# Reading a minibinder's interface with a glutaredoxin domain

The starting design is a helical minibinder of 87 residues, set against a glutaredoxin domain-containing protein from Percomorphaceae.

Target sequence: MPPIENDSGKTALKSRIQGLIDSNKVLVFSKSYCPFCIQVKDLFKELQVDCNVVELDLIEDGTNYQEMLLEMTGQRTVPNVFINKTHLGGCDKTMKAGNTIFTFQNG

Starting binder: DGMSRRERRRELRRIKREMRRLLRKLKRAFQNADDNHEEGEEQFQRAEDRLMRVIKRMLRRIERRTGRKVISPSTMMPAYMSVMLNQ

Co-folded model of the target and the binder:
Amino acid sequence: MPPIENDSGKTALKSRIQGLIDSNKVLVFSKSYCPFCIQVKDLFKELQVDCNVVELDLIEDGTNYQEMLLEMTGQRTVPNVFINKTHLGGCDKTMKAGNTIFTFQNG
Amino acid sequence: DGMSRRERRRELRRIKREMRRLLRKLKRAFQNADDNHEEGEEQFQRAEDRLMRVIKRMLRRIERRTGRKVISPSTMMPAYMSVMLNQ
Repeated sequence: MPPIENDSGKTALKSRIQGLIDSNKVLVFSKSYCPFCIQVKDLFKELQVDCNVVELDLIEDGTNYQEMLLEMTGQRTVPNVFINKTHLGGCDKTMKAGNTIFTFQNG
Repeated sequence: DGMSRRERRRELRRIKREMRRLLRKLKRAFQNADDNHEEGEEQFQRAEDRLMRVIKRMLRRIERRTGRKVISPSTMMPAYMSVMLNQ
């Protein structure tokens, strides 16, 4: 009889999050009302970077996503940004990356 | 029911003041983030967690007094925050 893995929500959720990370060049886990999330989305729009957004406050499983992201990356906060499968970080890291591009363009 | 109508009104006023104070903290955390971006993001998360606990407490008290089922805190938080934080 083959073993059935009953690790239900955590394994499935981690696989779903990893699938999102792997299939999107720029992925932002977000909350629709969070001004830091809005700032990051506005930066990507200004830079003409297409990003995929998951609004954790608007999905039923959002709290579980946030806890799994903490386990996977060490970051609980939103925005939680991934670029090319690599964890970039939150608003601070994203704004600093964008500011570097702006400084080179003006300088 | 352990509270008079006057006591209930006073309790709700206290909860509303606490919610307004937390909303001001949320707005200030964003407005002052230029020097403290990572700290501001964490302060925002902590204030949001606190606000959720206050909302849960308020909804439980309303349900106990009225016997009516209330909207869940998870449904209320996004709607409330969108109204209160969006210009």

The binder's second helix makes most of the contact. Its F44 rests on target C34, P35 and F36, while its E41 hydrogen-bonds to the backbone of target C91 and D92. Binder E48 and D49 form salt bridges with target K31 and R76, respectively. The first helix brings F30 against target P35, F36 and Q39, and the third lays M81 on target Y33.

All structures here are predicted, and every binding outcome is computed from their interfaces rather than measured. Each step mutates the best design so far and is compared with it.

## Around the target's F36 and Y33

Step 1. What does A33S do in the binder's first helix?

Prediction: Affinity is predicted to be higher, and S33 is carried forward. Serine adds a hydroxyl but touches target F36 just as alanine does, while binder Q45 loses contact with target R76. These contacts do not explain the gain.

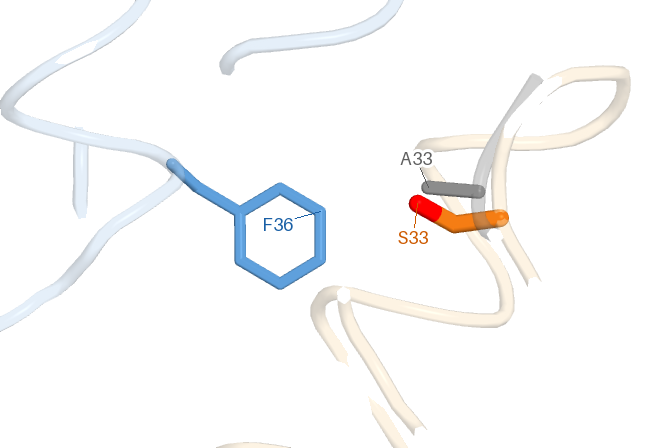
A33S beside target F36, with the old side chain gray, the new one orange and target residues blue. Here and below, any dashes link polar atoms that lie close in one sampled model; the text counts only contacts that most of the models share.

Step 2. How does the second helix respond to E48Q?

Prediction: Predicted affinity is far lower, so E48 stays. The glutamate forms a salt bridge with target K31 and a hydrogen bond with target Y33, whereas the glutamine variant cannot be placed reliably on the target. Glutamine has nearly the same shape but no charge, which suggests that the charge matters here.

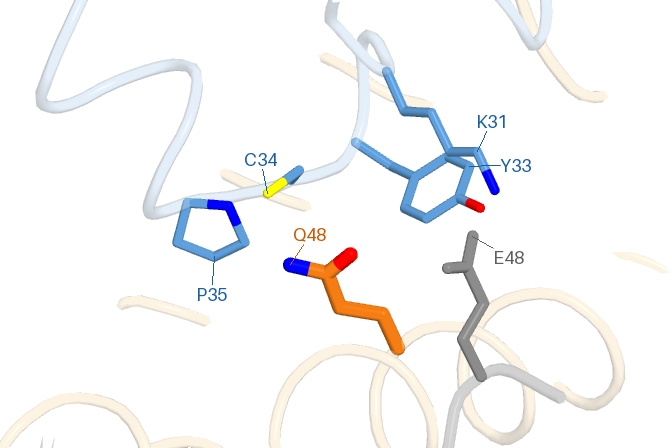
E48Q with target K31, Y33, C34 and P35.

Step 3. What follows from G40A and F44P, both in the second helix?

Prediction: The pair is predicted to impair binding severely and is dropped. Binder G40 only grazes target F36, but F44 covers target Y33 through F36. No dependable complex emerges after the change. Proline removes the aromatic ring and tends to disrupt helices, making it the likelier cause, though the two mutations are not separated.

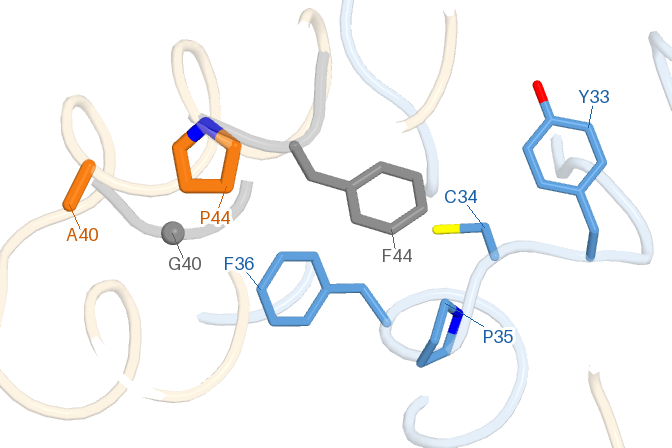
F44P and G40A with target Y33, C34, P35 and F36.

Step 4. How do F30V in the first helix and E42H in the second fare together?

Prediction: Predicted affinity is about the same, and neither is kept. The smaller valine still meets target P35 and F36 but no longer reaches Q39. Histidine settles against target T77, which the glutamate only brushes. Either both changes matter little or their effects cancel.

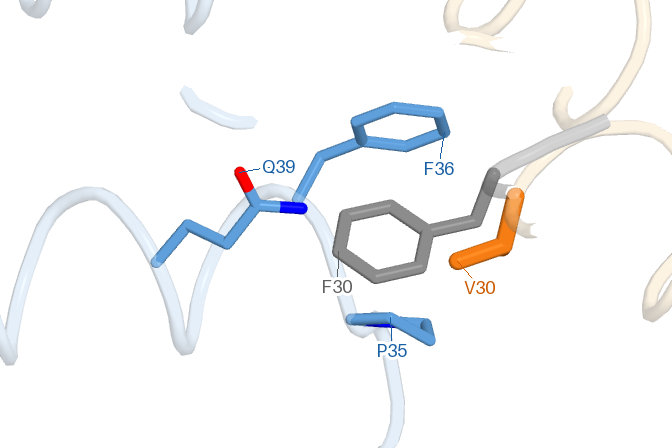
F30V with target P35, F36 and Q39.

## The edges of the site

Step 5. What is the effect of A29V with H37F?

Prediction: Little change in binding is predicted, so the best design so far stands. In the first helix, valine makes fuller contact with target F36 than alanine does. In the second, phenylalanine retains histidine's contacts with target F36, C91 and D92 and adds Q39 and M95. More hydrophobic contact does not automatically raise predicted affinity.

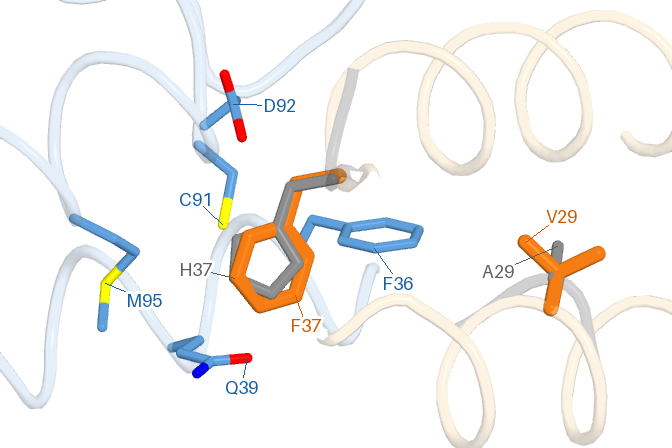
H37F and A29V with target F36, Q39, C91, D92 and M95.

Step 6. What happens with E42D in the second helix and N86D near the binder's end?

Prediction: Predicted affinity is lower, and both are discarded. Binder E42 lies at the fringe of target T77, and N86 skims target Y33 and I38. The variant's placement is uncertain, and such faint original contacts do not explain the loss.

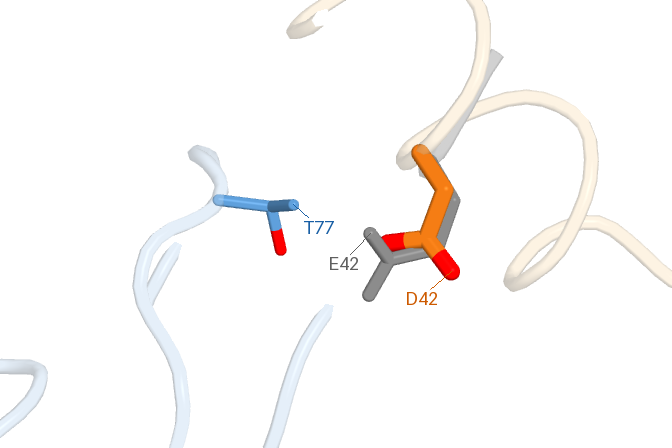
E42D beside target T77.

Step 7. How does H37K alone affect the interface?

Prediction: It is predicted to improve binding and joins the best design so far. Lysine keeps the contacts with target F36, C91 and D92 and adds a hydrogen bond to Q39. A flexible, positive side chain plausibly suits a spot between that amide and the acidic D92. The third helix adjusts too: binder P78 trades target D57 for Y33, and L85 meets target P35.

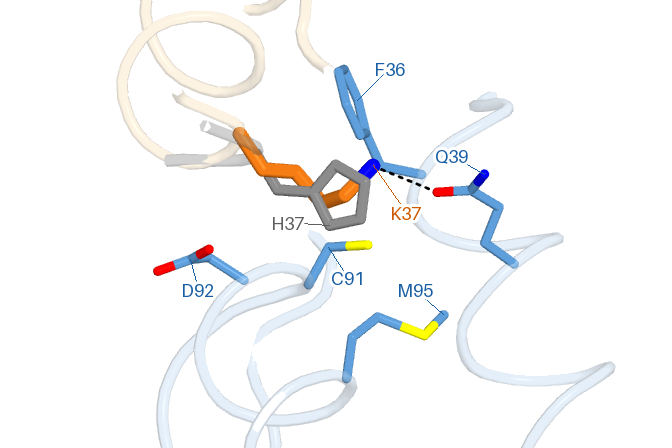
H37K with target F36, Q39, C91, D92 and M95.

Step 8. What comes of K37E together with M81K in the third helix?

Prediction: Predicted affinity falls sharply, so K37 and M81 remain. The model finds no convincing arrangement for this variant. Glutamate would put negative charge near target D92 and remove lysine's bond to Q39, while K81 would replace a hydrophobic neighbor of target Y33 with a charged one. Either could be responsible.

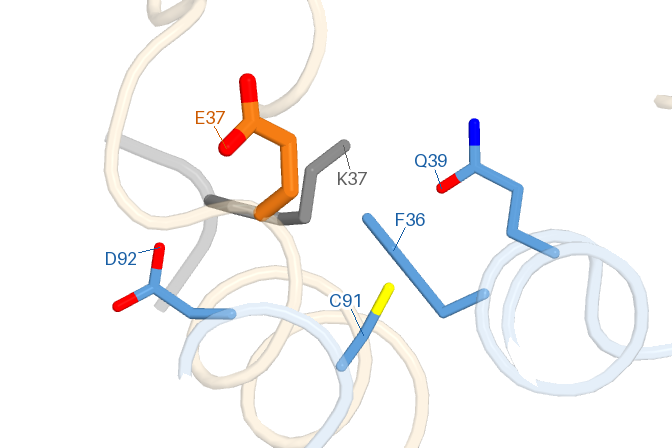
K37E, laid onto the earlier design's pose, with target F36, Q39, C91 and D92.

## The target's loops and aromatic patch

Step 9. What does P78K do in the third helix?

Prediction: Binding is predicted to stay much the same, and the mutation is not retained. Lysine touches target S32 as well as proline's partner, Y33. Binder E38 and D49 gain salt bridges with target K93 and K31, respectively, but binder K37 loses its hydrogen bond to target Q39. The gains and losses may offset each other.

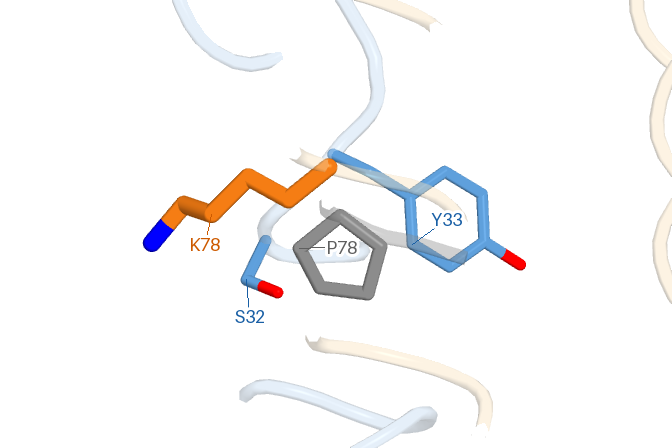
P78K with target S32 and Y33.

Step 10. How does the design take Q45D and M77E?

Prediction: A large drop in affinity is predicted, and neither is adopted. In the second helix, Q45 hydrogen-bonds to target Q66 and touches T77; in the third, M77 leans on target Y33. The variant has no reliable binding geometry. Aspartate cannot donate a side-chain hydrogen bond and glutamate is a poor substitute for a hydrophobic contact, but their shares of the loss are unknown.

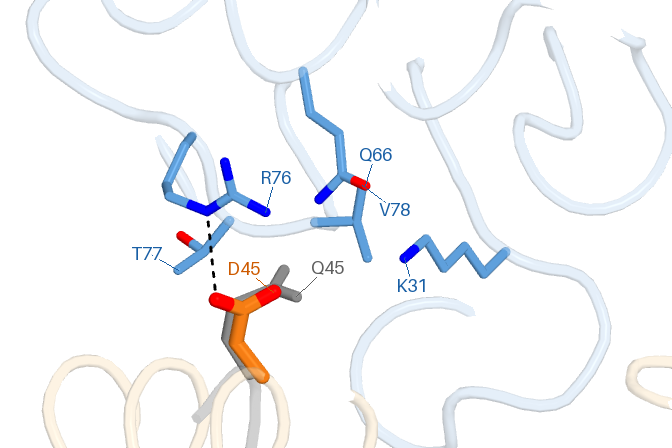
Q45D with target K31, Q66, R76, T77 and V78.

Step 11. What is the outcome of F30W?

Prediction: Predicted affinity is essentially unchanged, so F30 stays in the best design so far. Tryptophan meets the same target residues as phenylalanine: P35, F36 and Q39. The larger ring fits without finding a new partner.

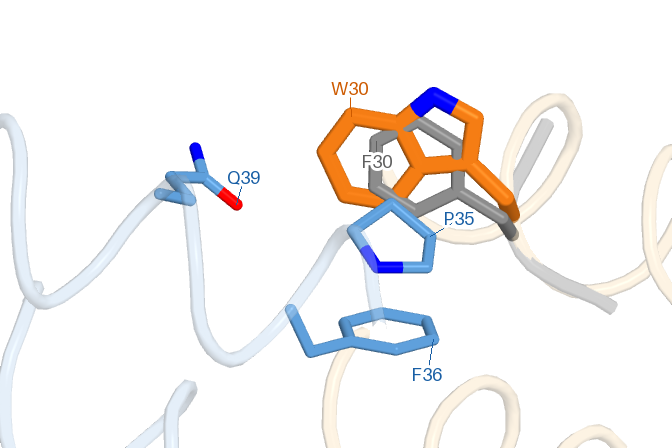
F30W with target P35, F36 and Q39.

Step 12. What results from E42Q with F44K?

Prediction: The combination is predicted to impair binding greatly and is set aside. Binder E42 touches target T77 and F44 sits on target C34, P35 and F36, but the variant's position is unresolved. Since an earlier variant tolerates histidine at 42, suspicion falls mainly on the charged lysine facing a nonpolar patch.

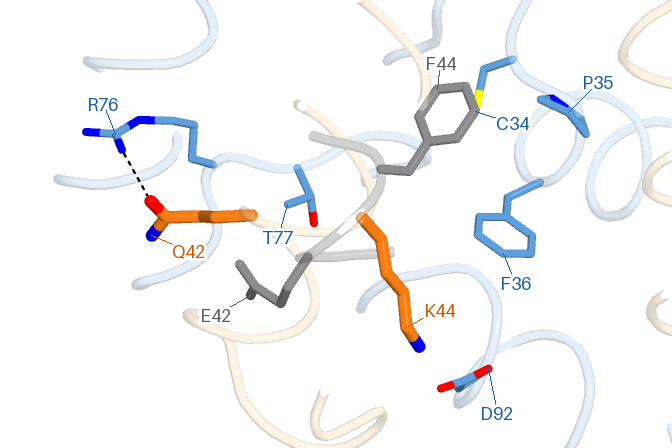
F44K and E42Q with target C34, P35, F36, R76, T77 and D92.

## Along the binder's second helix

Step 13. How does E48D compare with the best design so far?

Prediction: Predicted affinity is higher, and D48 is kept. Aspartate preserves the salt bridge to target K31 and the hydrogen bond to Y33. Binder F44 gains contact with target Y33, while P78 loses it and L85 leaves target P35. Taken with E48Q, this suggests that the position needs negative charge and that the shorter acid holds it in a better fit.

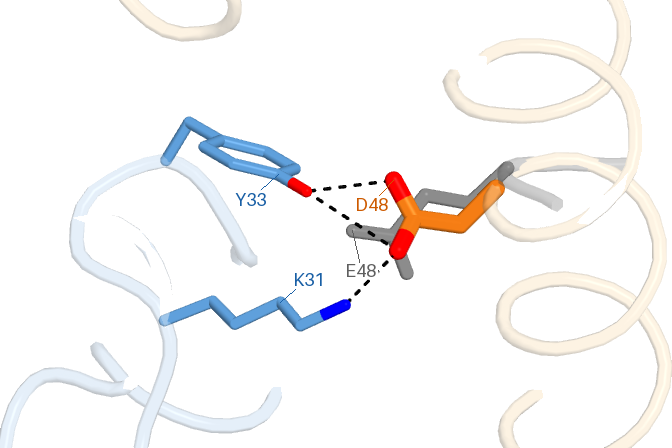
E48D with target K31 and Y33.

Step 14. What do E41Q and F44R do together?

Prediction: They are predicted to impair binding heavily, and neither goes forward. Binder E41 hydrogen-bonds to the backbone of target C91 and D92, and F44 spans target Y33 through F36. The variant yields no trustworthy complex. Glutamine is a weaker acceptor for backbone NH groups than glutamate, and arginine brings charge to a nonpolar surface, so both are plausible causes.

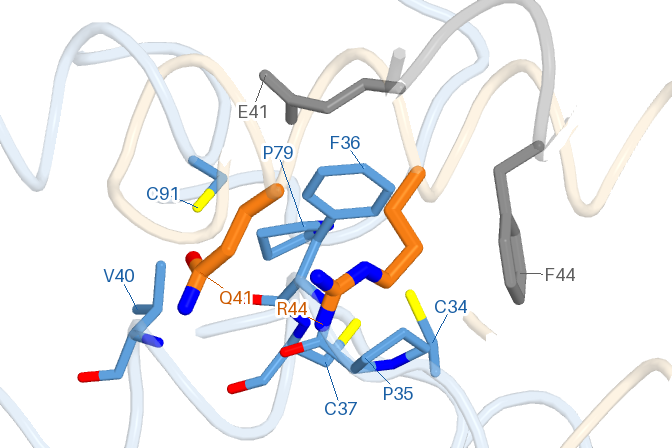
E41Q and F44R, laid onto the earlier design's pose, with target C34, P35, F36, C37, V40, P79 and C91.

Step 15. What is expected from Q45H with M52Y?

Prediction: Predicted affinity is much lower, and the pair is dropped. Histidine touches target R76 and T77 but lacks glutamine's hydrogen bond to Q66. Tyrosine finds no stable partner, where methionine grazes target Y33. Binder E41 also loses target G90, and F44 loses target Y33. The new rings may disturb how the helix sits, though neither can be singled out.

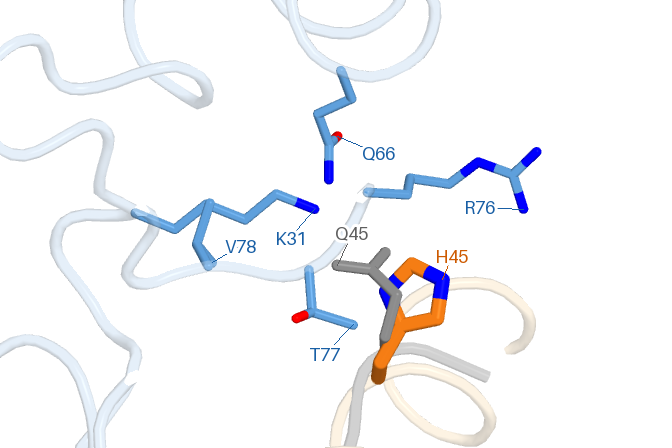
Q45H with target K31, Q66, R76, T77 and V78.

## The flanking helices and the neighborhood of Y33

Step 16. What happens when F30W and P78K are combined?

Prediction: Together they are predicted to improve binding, and both are carried forward. W30 contacts target P35 and F36 but not Q39. K78 rests on target Y33, whereas proline only skirts target S32, D57 and L58. Binder D49 gains a salt bridge to target K31, S74 a hydrogen bond to target D57, and M52 contact with target Y33, which F44 loses. Each mutation alone makes little difference before E48D, so the gain may depend on their pairing or on D48.

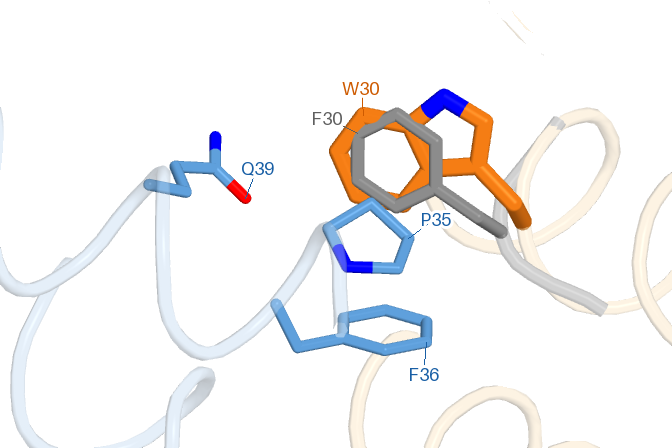
F30W with target P35, F36 and Q39.

Step 17. How does M52V fare in the second helix?

Prediction: Predicted affinity holds roughly level, so M52 stays. The shorter valine hardly reaches target Y33, on which methionine rests, while binder W30 picks up target Q39. Close contact from position 52 appears dispensable.

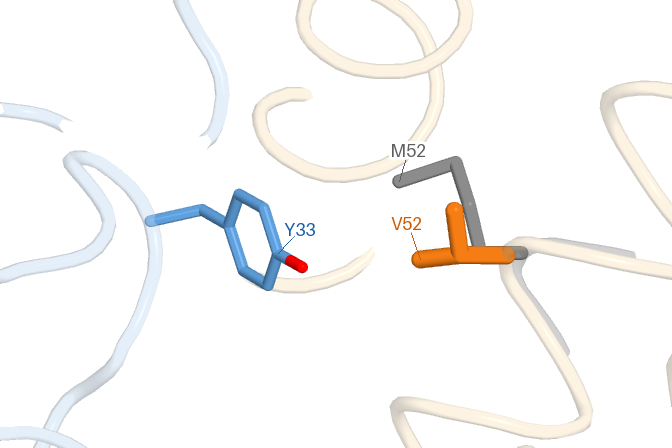
M52V beside target Y33.

## Toward the target's C91 and T77

Step 18. What follows from W30F with E41D?

Prediction: Predicted affinity is far lower, so W30 and E41 remain. F30 keeps the contacts with target P35 and F36. D41, however, hydrogen-bonds to target T77 instead of the backbone of C91 and D92, and binder K37 loses target F36, Q39 and C91. Phenylalanine serves at 30 in earlier designs, so the likelier explanation is that aspartate is too short to reach that backbone.

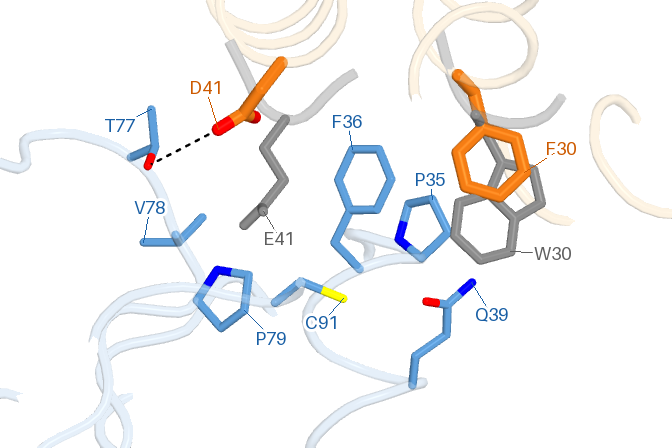
E41D and W30F with target P35, F36, Q39, T77, V78, P79 and C91.

Step 19. What is the effect of Q45N with M52V?

Prediction: The pair is predicted to improve binding, and both mutations are kept. Glutamine touches target R76 and T77 and hydrogen-bonds to the backbone of T77. Asparagine still touches T77 but bonds to the backbone of V78, while V52 again draws back from target Y33. Because M52V alone changes little in the same design, the gain probably comes from Q45N, whose shorter amide may fit this loop better.

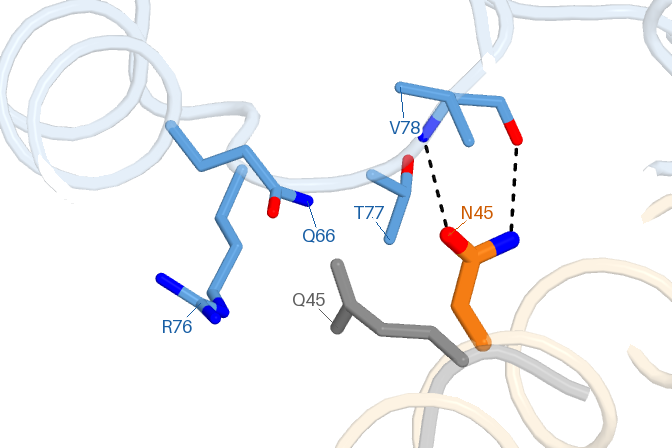
Q45N with target Q66, R76, T77 and V78.

## What this target wants from a binder

The best design overall carries F30W, A33S, H37K, Q45N, E48D, M52V and P78K. Its predicted affinity is far higher than the starting design's, and its interface is modelled with confidence.

Final binder: DGMSRRERRRELRRIKREMRRLLRKLKRAWQNSDDNKEEGEEQFNRADDRLVRVIKRMLRRIERRTGRKVISPSTMMKAYMSVMLNQ

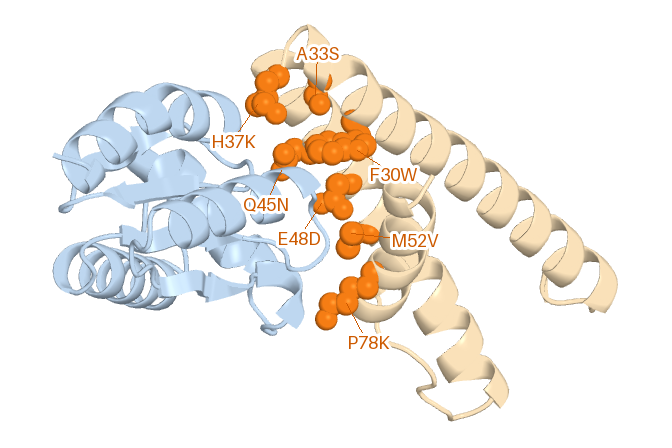
The final complex, with the target pale blue, the binder pale orange and side chains that differ from the start as orange spheres.

The predictions favor an interface carried by the binder's second helix, with an aromatic F44 over target C34, P35 and F36. On one side, they favor a full-length glutamate at 41 for the backbone of target C91 and D92, and lysine at 37 beside target Q39 and D92. On the other, they favor a short amide at 45 for the backbone of target V78 and a short acid at 48 for target K31 and Y33, with binder D49 bridging to target K31 and R76.

Around this core, the favored design has a small serine at 33 and an aromatic ring at 30 against target F36, and methionines at 77 and 81 against target Y33. Positions 30 and 52 tolerate some variation, and W30 and K78 show a predicted benefit only as a pair.

The clearest thing to avoid is removing the charge at 48. The predictions also disfavor proline or positive charge at 44, shortening or neutralizing E41, an acid at 37, aspartate or histidine at 45, and charge at 77 or 81, although each of these is seen only alongside another mutation.